Minibinder designs against RimM

The target is the ribosome maturation factor RimM, a protein that helps assemble the small ribosomal subunit, here from an unclassified member of candidate division Zixibacteria. The site covers the face of several strands and the adjoining C-terminal stretch, a short helix followed by a tail.

Target sequence: MFVPNRQSNRVSLGIISKTRGLKGEVVVTPLATSPKTLLTIREVFLLPEKPPFIIEKVRQFKNKVLLKLKGIDTPEQAQSLVGKYLEVEKESLAKLKADEYYIFDLIGLEVETEDKQYLGKVKEIIENLANAIIWVESEEKTYYIPATKEAVLKVDLENKKITINFNLAVEE

Starting minibinder, 77 residues: QEIISEEEFKEIAAEILKEMKKADKDQKEKLFVIFKFYYLLGKKQLEESDDDDDDKLAFERVLNYWLNKFKAVMAQQ

Modelled complex:
Amino acid sequence: MFVPNRQSNRVSLGIISKTRGLKGEVVVTPLATSPKTLLTIREVFLLPEKPPFIIEKVRQFKNKVLLKLKGIDTPEQAQSLVGKYLEVEKESLAKLKADEYYIFDLIGLEVETEDKQYLGKVKEIIENLANAIIWVESEEKTYYIPATKEAVLKVDLENKKITINFNLAVEE
Amino acid sequence: QEIISEEEFKEIAAEILKEMKKADKDQKEKLFVIFKFYYLLGKKQLEESDDDDDDKLAFERVLNYWLNKFKAVMAQQ
Repeated sequence: MFVPNRQSNRVSLGIISKTRGLKGEVVVTPLATSPKTLLTIREVFLLPEKPPFIIEKVRQFKNKVLLKLKGIDTPEQAQSLVGKYLEVEKESLAKLKADEYYIFDLIGLEVETEDKQYLGKVKEIIENLANAIIWVESEEKTYYIPATKEAVLKVDLENKKITINFNLAVEE
Repeated sequence: QEIISEEEFKEIAAEILKEMKKADKDQKEKLFVIFKFYYLLGKKQLEESDDDDDDKLAFERVLNYWLNKFKAVMAQQ
């Protein structure tokens, strides 16, 4: 266990805004980041400091995130956490982003289907309430692809290519 | 397997229009792309659905109504 400089080493990702359900879930309002970043973390610190809480389940709920924390199993326990900030260490956040492609790094990449049909290049990433939309253009056609694990099959940033599931694309 | 229902589409379209009325030009263009994505999902639902012709016609009319509504908003900029 290391003891980093606390003032410079943690980033707040969200705030617990309310409880939900009977089994200790909490609703998190994201700060300064998209809900997707919260979906990938495993541990969070809750101010004031304690050993980190382990995240058992996390899922997106509209523009917020639902968390189930280990050891928080009742509405009363969850209520005691309302108002607390979720923090991660900066090193963990940077590592987390490095383990996932950053969706905006896809802009300009070539897009192809599983059977190697070229569709165009990523023009822009449009965020919406549930997920991002990948806007793909060629000289002749426009496609929109949801930025989901089901639709984006492979990302090769080194070769500047994305492979997508064409069944989940829509053509303008 | 249902791609998008008529009711889901109407709810999403109405929410997008509400946000579009508050948006500047750049944000309106992004909101229009979001709308077009859901519109195209609705078209795909019509093409792939086994629903009867009356239900498909009703949904198609909803899709056309909202498309024309958003096009009119975009033409005002």

At the start, the binder meets RimM through its second helix, which lies across target Ile126, Ile133, Trp135, Tyr144 and Pro146 and reaches Val170, Glu171 and Glu172 in the tail. All structures and binding changes here are computed, with nothing measured in the lab. Each design makes one or more swaps in the parent sequence, meaning the best binder so far.

1. The binder is altered by p.Lys36Glu, p.Leu41Arg and p.Lys44Glu. Its predicted grip on the target is thereby greatly loosened. In the parent sequence, Lys36 forms a salt bridge with target Glu172, Leu41 rests on target Val170, and Lys44 hydrogen-bonds to the backbone of target Asn167. The variant cannot be placed reliably, so its contacts are unknown. Glutamates would plausibly be repelled by the acidic tail, but no swap is tested alone. The starting binder stays as the parent.

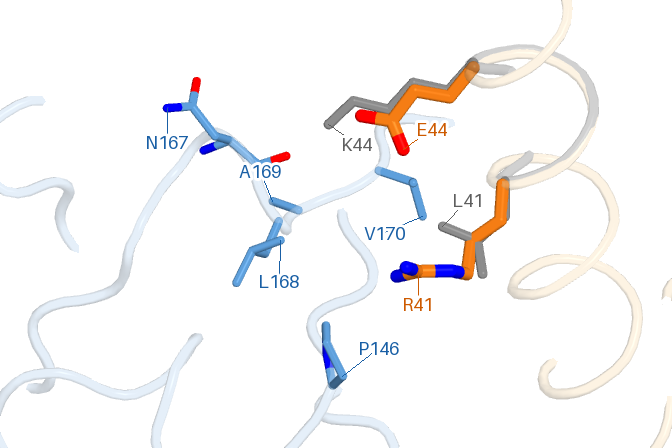
Binder swaps p.Lys44Glu and p.Leu41Arg, laid onto the parent's pose, with old side chains gray, new ones orange, and target Pro146, Asn167, Leu168, Ala169 and Val170 blue. Only one of the repeated predictions is pictured each time, with dashes for its possible hydrogen bonds; some don't hold up in repeat predictions, and the text doesn't count them.

2. Applied to this binder, p.Phe37Tyr is predicted to be beneficial for binding the target. Both rings sit in the middle of the interface, against target Ile133, Tyr144, Pro146 and Val170. Tyrosine keeps the flat aromatic surface that suits this largely nonpolar patch and adds a hydroxyl. No new hydrogen bond appears, so the contacts leave the gain unexplained. The swap is carried forward.

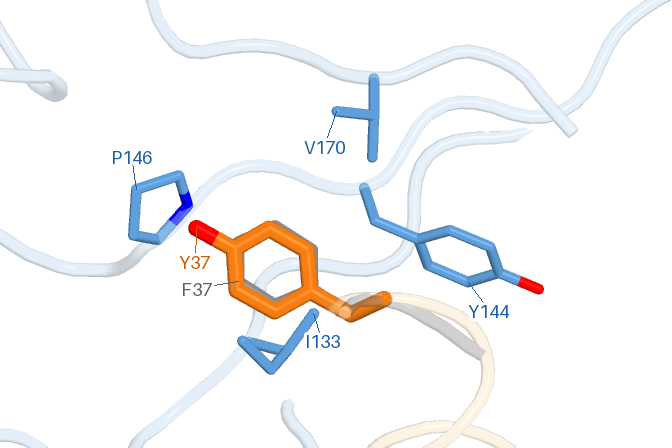
Binder swap p.Phe37Tyr, overlaid on the new pose beside target Ile133, Tyr144, Pro146 and Val170.

3. With p.Glu15Gln, p.Gln27Glu and p.Tyr37Trp in place, the binder is expected to bind the target far worse. Binder positions 15 and 27 make no lasting contact before or after, while Trp37 meets the same target residues as the tyrosine. The larger indole may fit less well, but the contacts show no loss and the other swaps could contribute. The parent sequence stands.

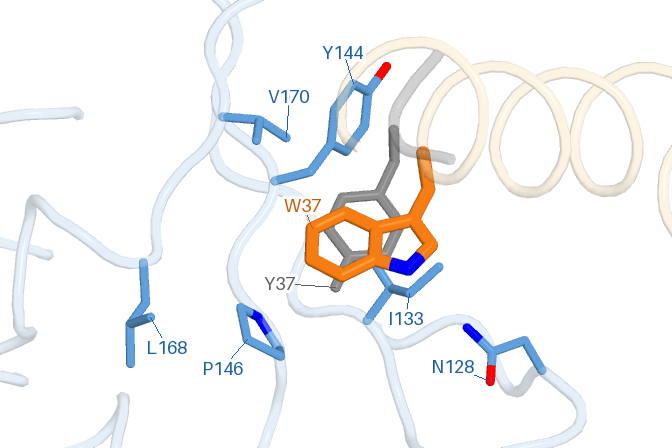
Binder swap p.Tyr37Trp among target Asn128, Ile133, Tyr144, Pro146, Leu168 and Val170.

4. The prediction for p.Gln27Asn with p.Tyr38Phe is impaired binding to the target. Binder position 27 stays clear of RimM. Tyr38, on the second helix, only grazes target Asn131, and its replacement grazes Ala130 as well. Removing a hydroxyl beside a polar asparagine could be the cost, though such light contacts are thin evidence. Neither swap is kept.

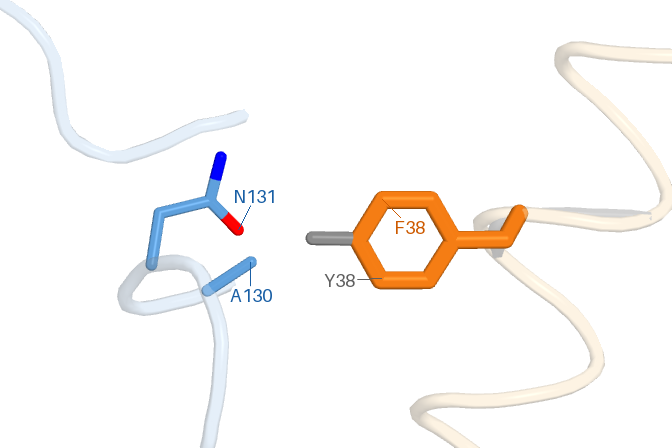
Binder swap p.Tyr38Phe, overlaid on the new pose near target Ala130 and Asn131.

5. Put simply, p.Glu19Gly is predicted to leave this binder sticking about as tightly as before. Neither residue at this first-helix position holds a contact with the target, and glycine's tendency to destabilize helices brings no evident penalty. The parent sequence keeps Glu19.

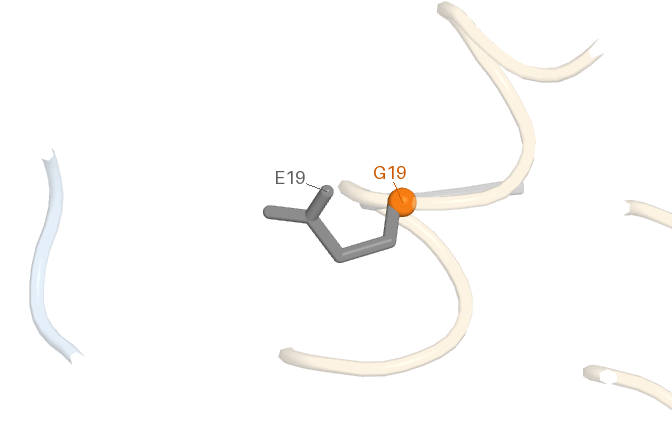
Binder swap p.Glu19Gly, overlaid on the new pose, with no target residue near enough to draw.

6. Carrying p.Asp26Ile, the binder is modelled to bind the target much as before. This position, early in the second helix, does not engage RimM with either side chain, so the added hydrophobic surface presumably finds no partner. Asp26 stays.

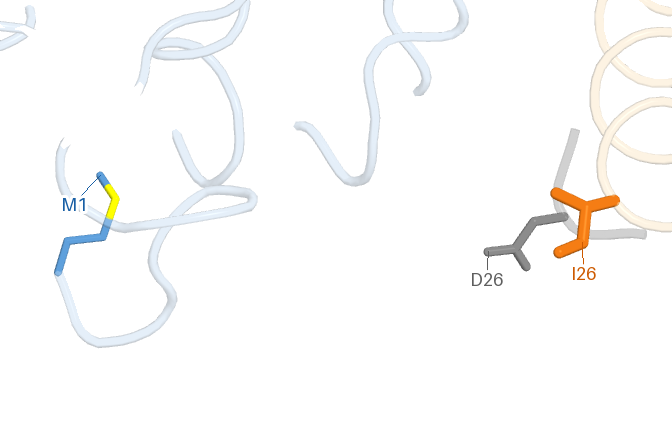
Binder swap p.Asp26Ile, shown with target Met1.

7. The binder is altered by p.Glu2Asn, p.Lys25Arg and p.Leu41Lys. Its predicted grip is thereby tightened. Asn2, in the binder's opening loop, now brushes target Leu168, while position 25 remains out of contact. Lys41 only skims target Val170, where leucine packed against it. Removing an acid and adding a base may suit the negatively charged tail, although no new salt bridge appears and the credit cannot be assigned. All three swaps enter the parent sequence.

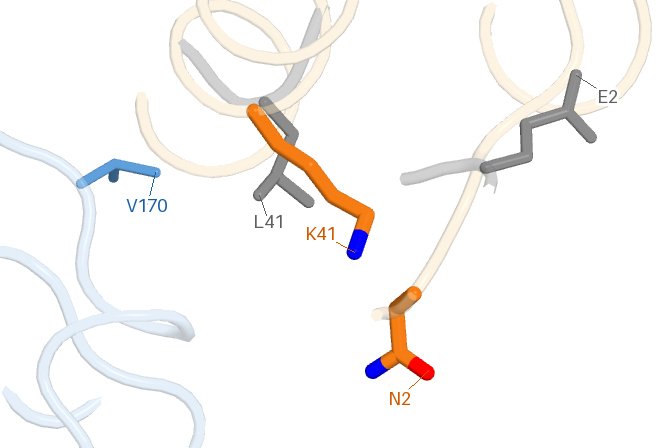
Binder swaps p.Leu41Lys and p.Glu2Asn, shown with target Val170.

8. Applied together, p.Leu40Phe and p.Asp55Glu are predicted to be detrimental to binding. Binder Leu40 nestles against both target Tyr144 on a strand and Val170, Glu171 and Glu172 in the tail. Phenylalanine keeps the tail contacts but loses Tyr144, suggesting that a rigid ring bridges these surfaces less well than a branched chain. Position 55, on the binder's third helix, is off the interface throughout. The design is set aside.

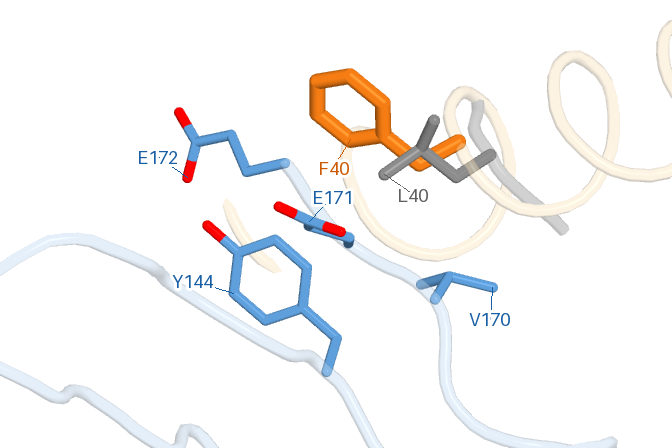
Binder swap p.Leu40Phe beside target Tyr144, Val170, Glu171 and Glu172.

9. With p.Phe32Met, p.Leu40Phe and p.Glu60Arg in place, the binder is expected to bind worse. Binder positions 32 and 60 have no stable target partner in either form. Phe40 again loses target Tyr144, although Lys41 now settles against target Val170. The same loss with different companion swaps points toward position 40 as the cause, without proving it. The parent sequence is unchanged.

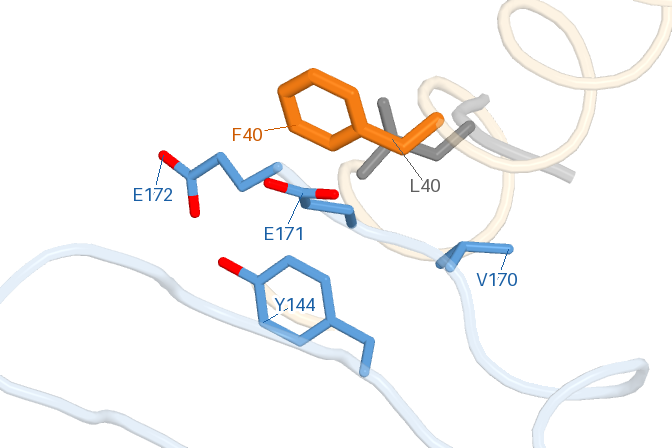
Binder swap p.Leu40Phe in this design, with target Tyr144 and Val170 through Glu172.

10. The prediction for p.Ile3Tyr with p.Ile16Leu is improved binding to the target. Position 3, in the binder's opening loop, makes no sustained contact either way. On the first helix, Leu16 lightly touches target Asn128 and Asn131, where isoleucine had no lasting contact. Leucine favors helices more than isoleucine does and may help seat the binder, but the contacts explain little and neither swap is isolated. Both are carried forward.

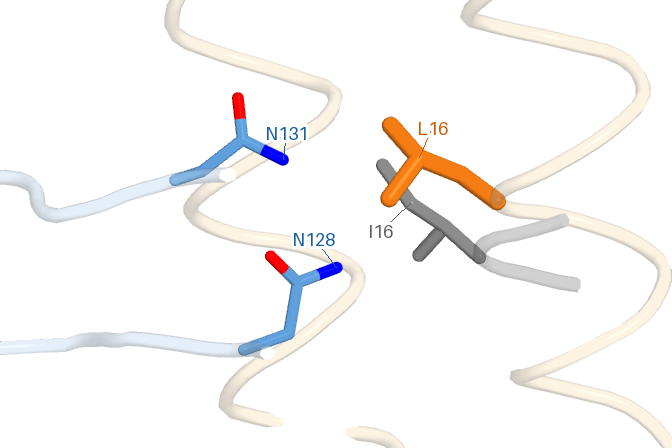
Binder swap p.Ile16Leu near target Asn128 and Asn131.

11. Put simply, p.Lys30Arg is predicted to make this binder stick about as well as before. In the current parent, Lys30 lies against target Ile126. Arginine preserves that packing and adds a salt bridge to target Glu124 and a hydrogen bond to the backbone of target Ile125. The cost of ordering and desolvating an exposed side chain may offset these extra bonds. Lys30 is retained.

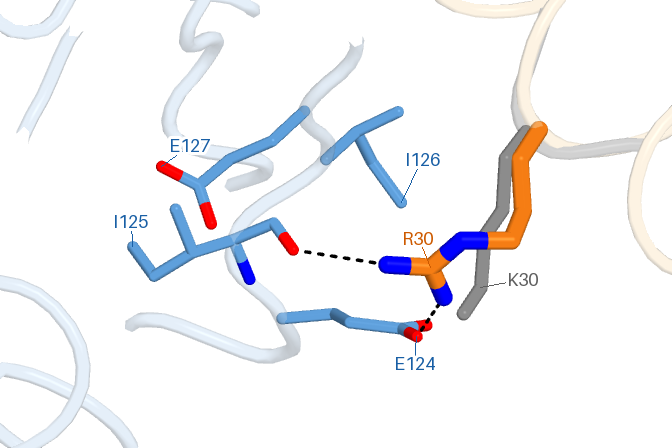
Binder swap p.Lys30Arg beside target Glu124, Ile125, Ile126 and Glu127.

12. Carrying p.Asn2Pro, p.Glu19Arg and p.Gln27Arg, the binder is modelled to bind far less readily. In the parent sequence, Asn2 by now packs against target Leu168, and Glu19 hydrogen-bonds to target Asn128. Pro2 retains only a glancing contact. Arg19 keeps the hydrogen bond and, along with Leu16, leans on target Leu129. Position 27 trades a faint touch on target Glu127 for packing on Asn63, while binder Ile34 loses target Asn131. These scattered changes suggest a less favorable seating, with no single swap clearly responsible. None is kept.

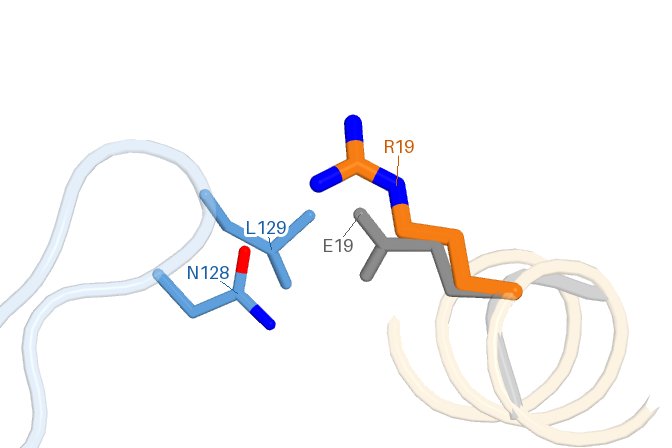
Binder swap p.Glu19Arg, overlaid on the new pose beside target Asn128 and Leu129.

13. The binder is altered by p.Glu19Gln, p.Lys56Asn and p.Lys71Glu. Its predicted grip is thereby loosened. The hydrogen bond from Glu19 to target Asn128 fades to a slight touch, and the third-helix positions 56 and 71 stay out of contact. Glu19 is dispensable in design 5, but that parent lacks this bond, so it may matter more now. Losing the lysines could also reduce attraction to the site's acidic residues. The parent sequence stands.

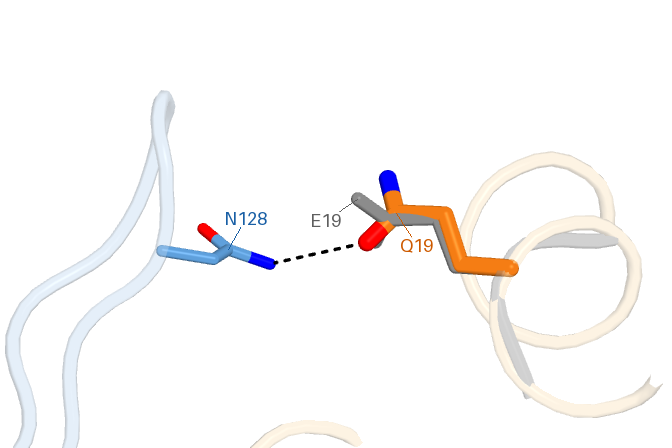
Binder swap p.Glu19Gln, overlaid on the new pose next to target Asn128.

14. Applied to this binder, p.Glu19Gln, p.Lys30Trp and p.Lys44Trp are predicted to be severely detrimental to binding. In the parent, Glu19 bonds to target Asn128, Lys30 lies on target Ile126, and Lys44 bonds to the target backbone at Asn167 and Ala169. No dependable arrangement emerges for the variant. Bulky tryptophan is probably a poor substitute for a flexible lysine whose tip can donate several hydrogen bonds, but the effects cannot be separated. All three swaps are dropped.

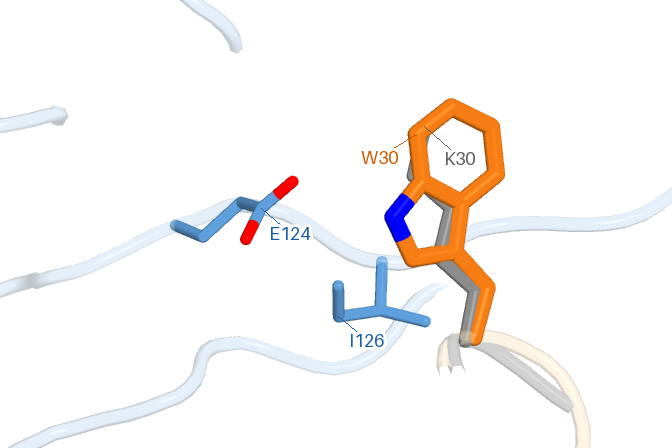
Binder swap p.Lys30Trp, laid onto the parent's pose beside target Glu124 and Ile126.

15. With p.Gln1Met, p.Leu16Phe and p.Lys30Gln in place, the binder is expected to bind worse. Position 1 loses its faint contact with target Leu168. Phe16 moves from target Asn128 and Asn131 onto Leu129, which binder Glu19 and Leu31 also reach, and Gln27 meets target Asn63. Gln30 keeps target Ile126 and gains a hydrogen bond to Asn128, while Glu19 loses its own. As in design 12, a shift toward target Leu129 and Asn63 accompanies a poorer prediction, though it need not be the cause. The design is not adopted.

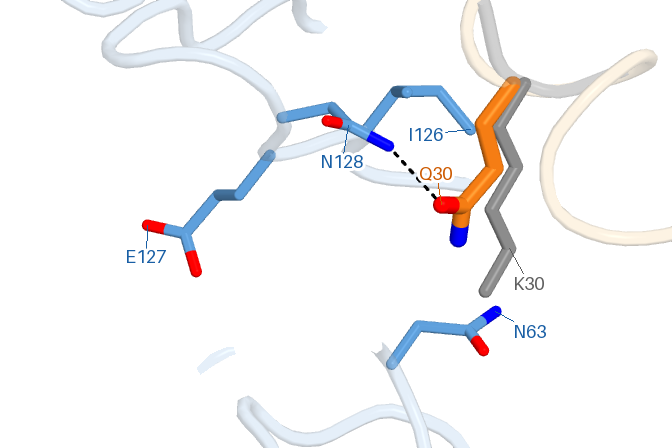
Binder swap p.Lys30Gln, overlaid on the new pose with target Asn63, Ile126, Glu127 and Asn128.

16. The prediction for p.Lys36Glu is greatly impaired binding. Binder Lys36 lies along target Tyr144 and Glu172, hydrogen-bonding to the tyrosine and forming a salt bridge with the glutamate. The variant has no trustworthy placement. This swap alone is enough for the loss, most likely because it replaces an attractive charge pair with a repulsive one, and it could account for much of the outcome of design 1. Lys36 stays.

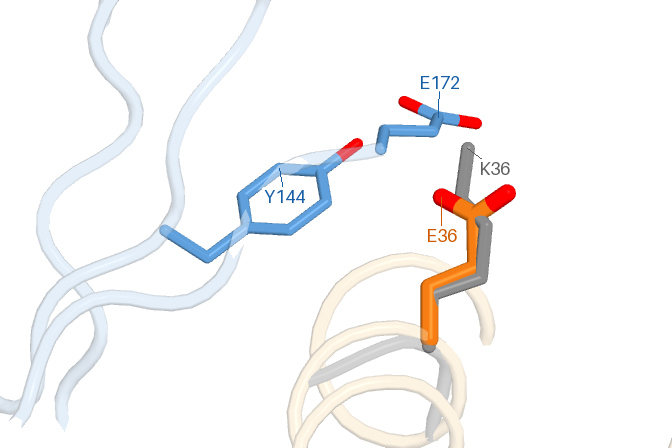
Binder swap p.Lys36Glu, laid onto the parent's pose beside target Tyr144 and Glu172.

17. Put simply, p.Leu31Lys and p.Tyr37Arg are predicted to make this binder stick far less tightly. In the parent, Leu31 rests on target Asn128 and Tyr37 covers the patch formed by target Ile133, Tyr144, Pro146 and Val170. The variant's position is too uncertain to assign contacts. Burying a charge in that patch would probably be costly, though Lys31 may share the blame. Neither swap is kept.

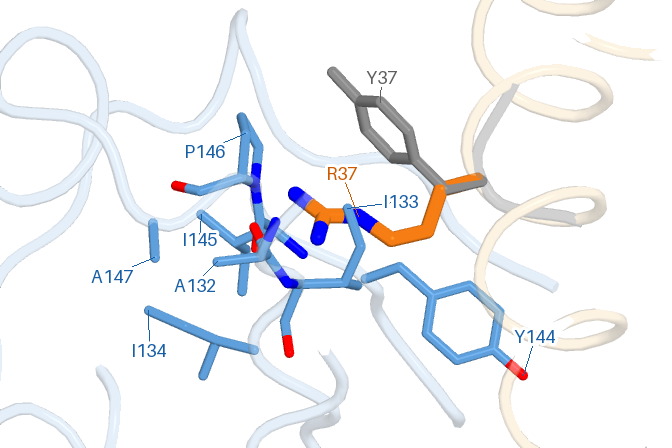
Binder swap p.Tyr37Arg, laid onto the parent's pose near target Ile133, Tyr144, Pro146 and their neighbors.

18. Carrying p.Asn2Ile, p.Leu31Phe and p.Tyr37Phe, the binder is modelled to bind much less readily. Ile2 and Phe37 keep their predecessors' partners, but Phe31 comes away from target Asn128. Binder Glu19 also loses its bond to that residue, and Ile34 and Tyr38 stop packing against target Asn131. The larger ring at 31 may unsettle this edge of the interface, and undoing the swap from design 2 probably adds to the loss. The parent sequence stands.

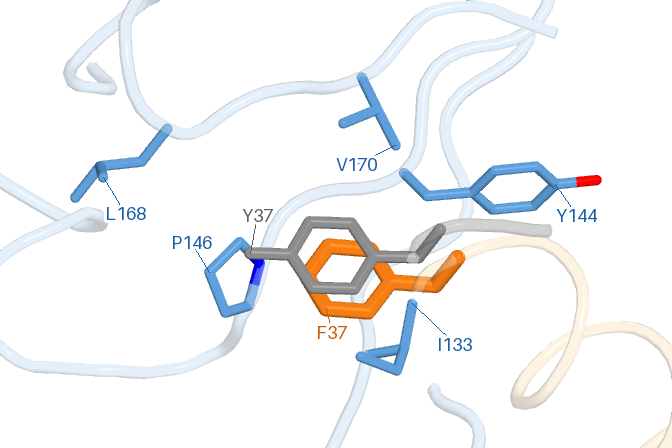
Binder swap p.Tyr37Phe among target Ile133, Tyr144, Pro146, Leu168 and Val170.

The best binder overall is design 10, which carries p.Glu2Asn, p.Ile3Tyr, p.Ile16Leu, p.Lys25Arg, p.Phe37Tyr and p.Leu41Lys. It is predicted to bind far better than the start, and its interface is modelled with confidence.

Final sequence: QNYISEEEFKEIAAELLKEMKKADRDQKEKLFVIFKYYYLKGKKQLEESDDDDDDKLAFERVLNYWLNKFKAVMAQQ

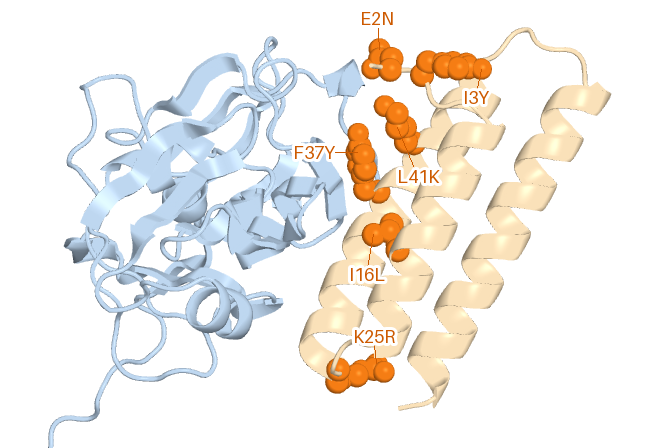
The whole final complex, with the target pale blue, the binder pale orange, and side chains that differ from the start as orange spheres.

The predictions favor a helix that lays a hydrophobic face across RimM's strands and offers lysines to its C-terminal stretch. At the center, binder position 37 prefers tyrosine to phenylalanine against target Ile133, Tyr144, Pro146 and Val170. Binder Lys36 pairs with target Glu172 and bonds to Tyr144. Single swaps support both choices. Combined swaps suggest keeping leucine at 40, to span target Tyr144 and the tail, and lysine at 44, to reach the target backbone at Asn167 and Ala169. Binder Val33 and Ile34 cover target Ile126 and its surroundings but are untested, and position 30 accepts lysine or arginine.

Around the edge, the favored arrangement has binder Glu19 and Leu31 on target Asn128, binder Tyr38 hydrogen-bonded to target Asn131, and binder Asn2 against target Leu168. The clearest thing to avoid is glutamate at binder position 36. With less certainty, the predictions also disfavor tryptophan or arginine at 37, phenylalanine at 31, 38 or 40, and glutamate or tryptophan at 44. Extra contacts alone do not ensure better predicted binding, especially when existing ones are lost in exchange.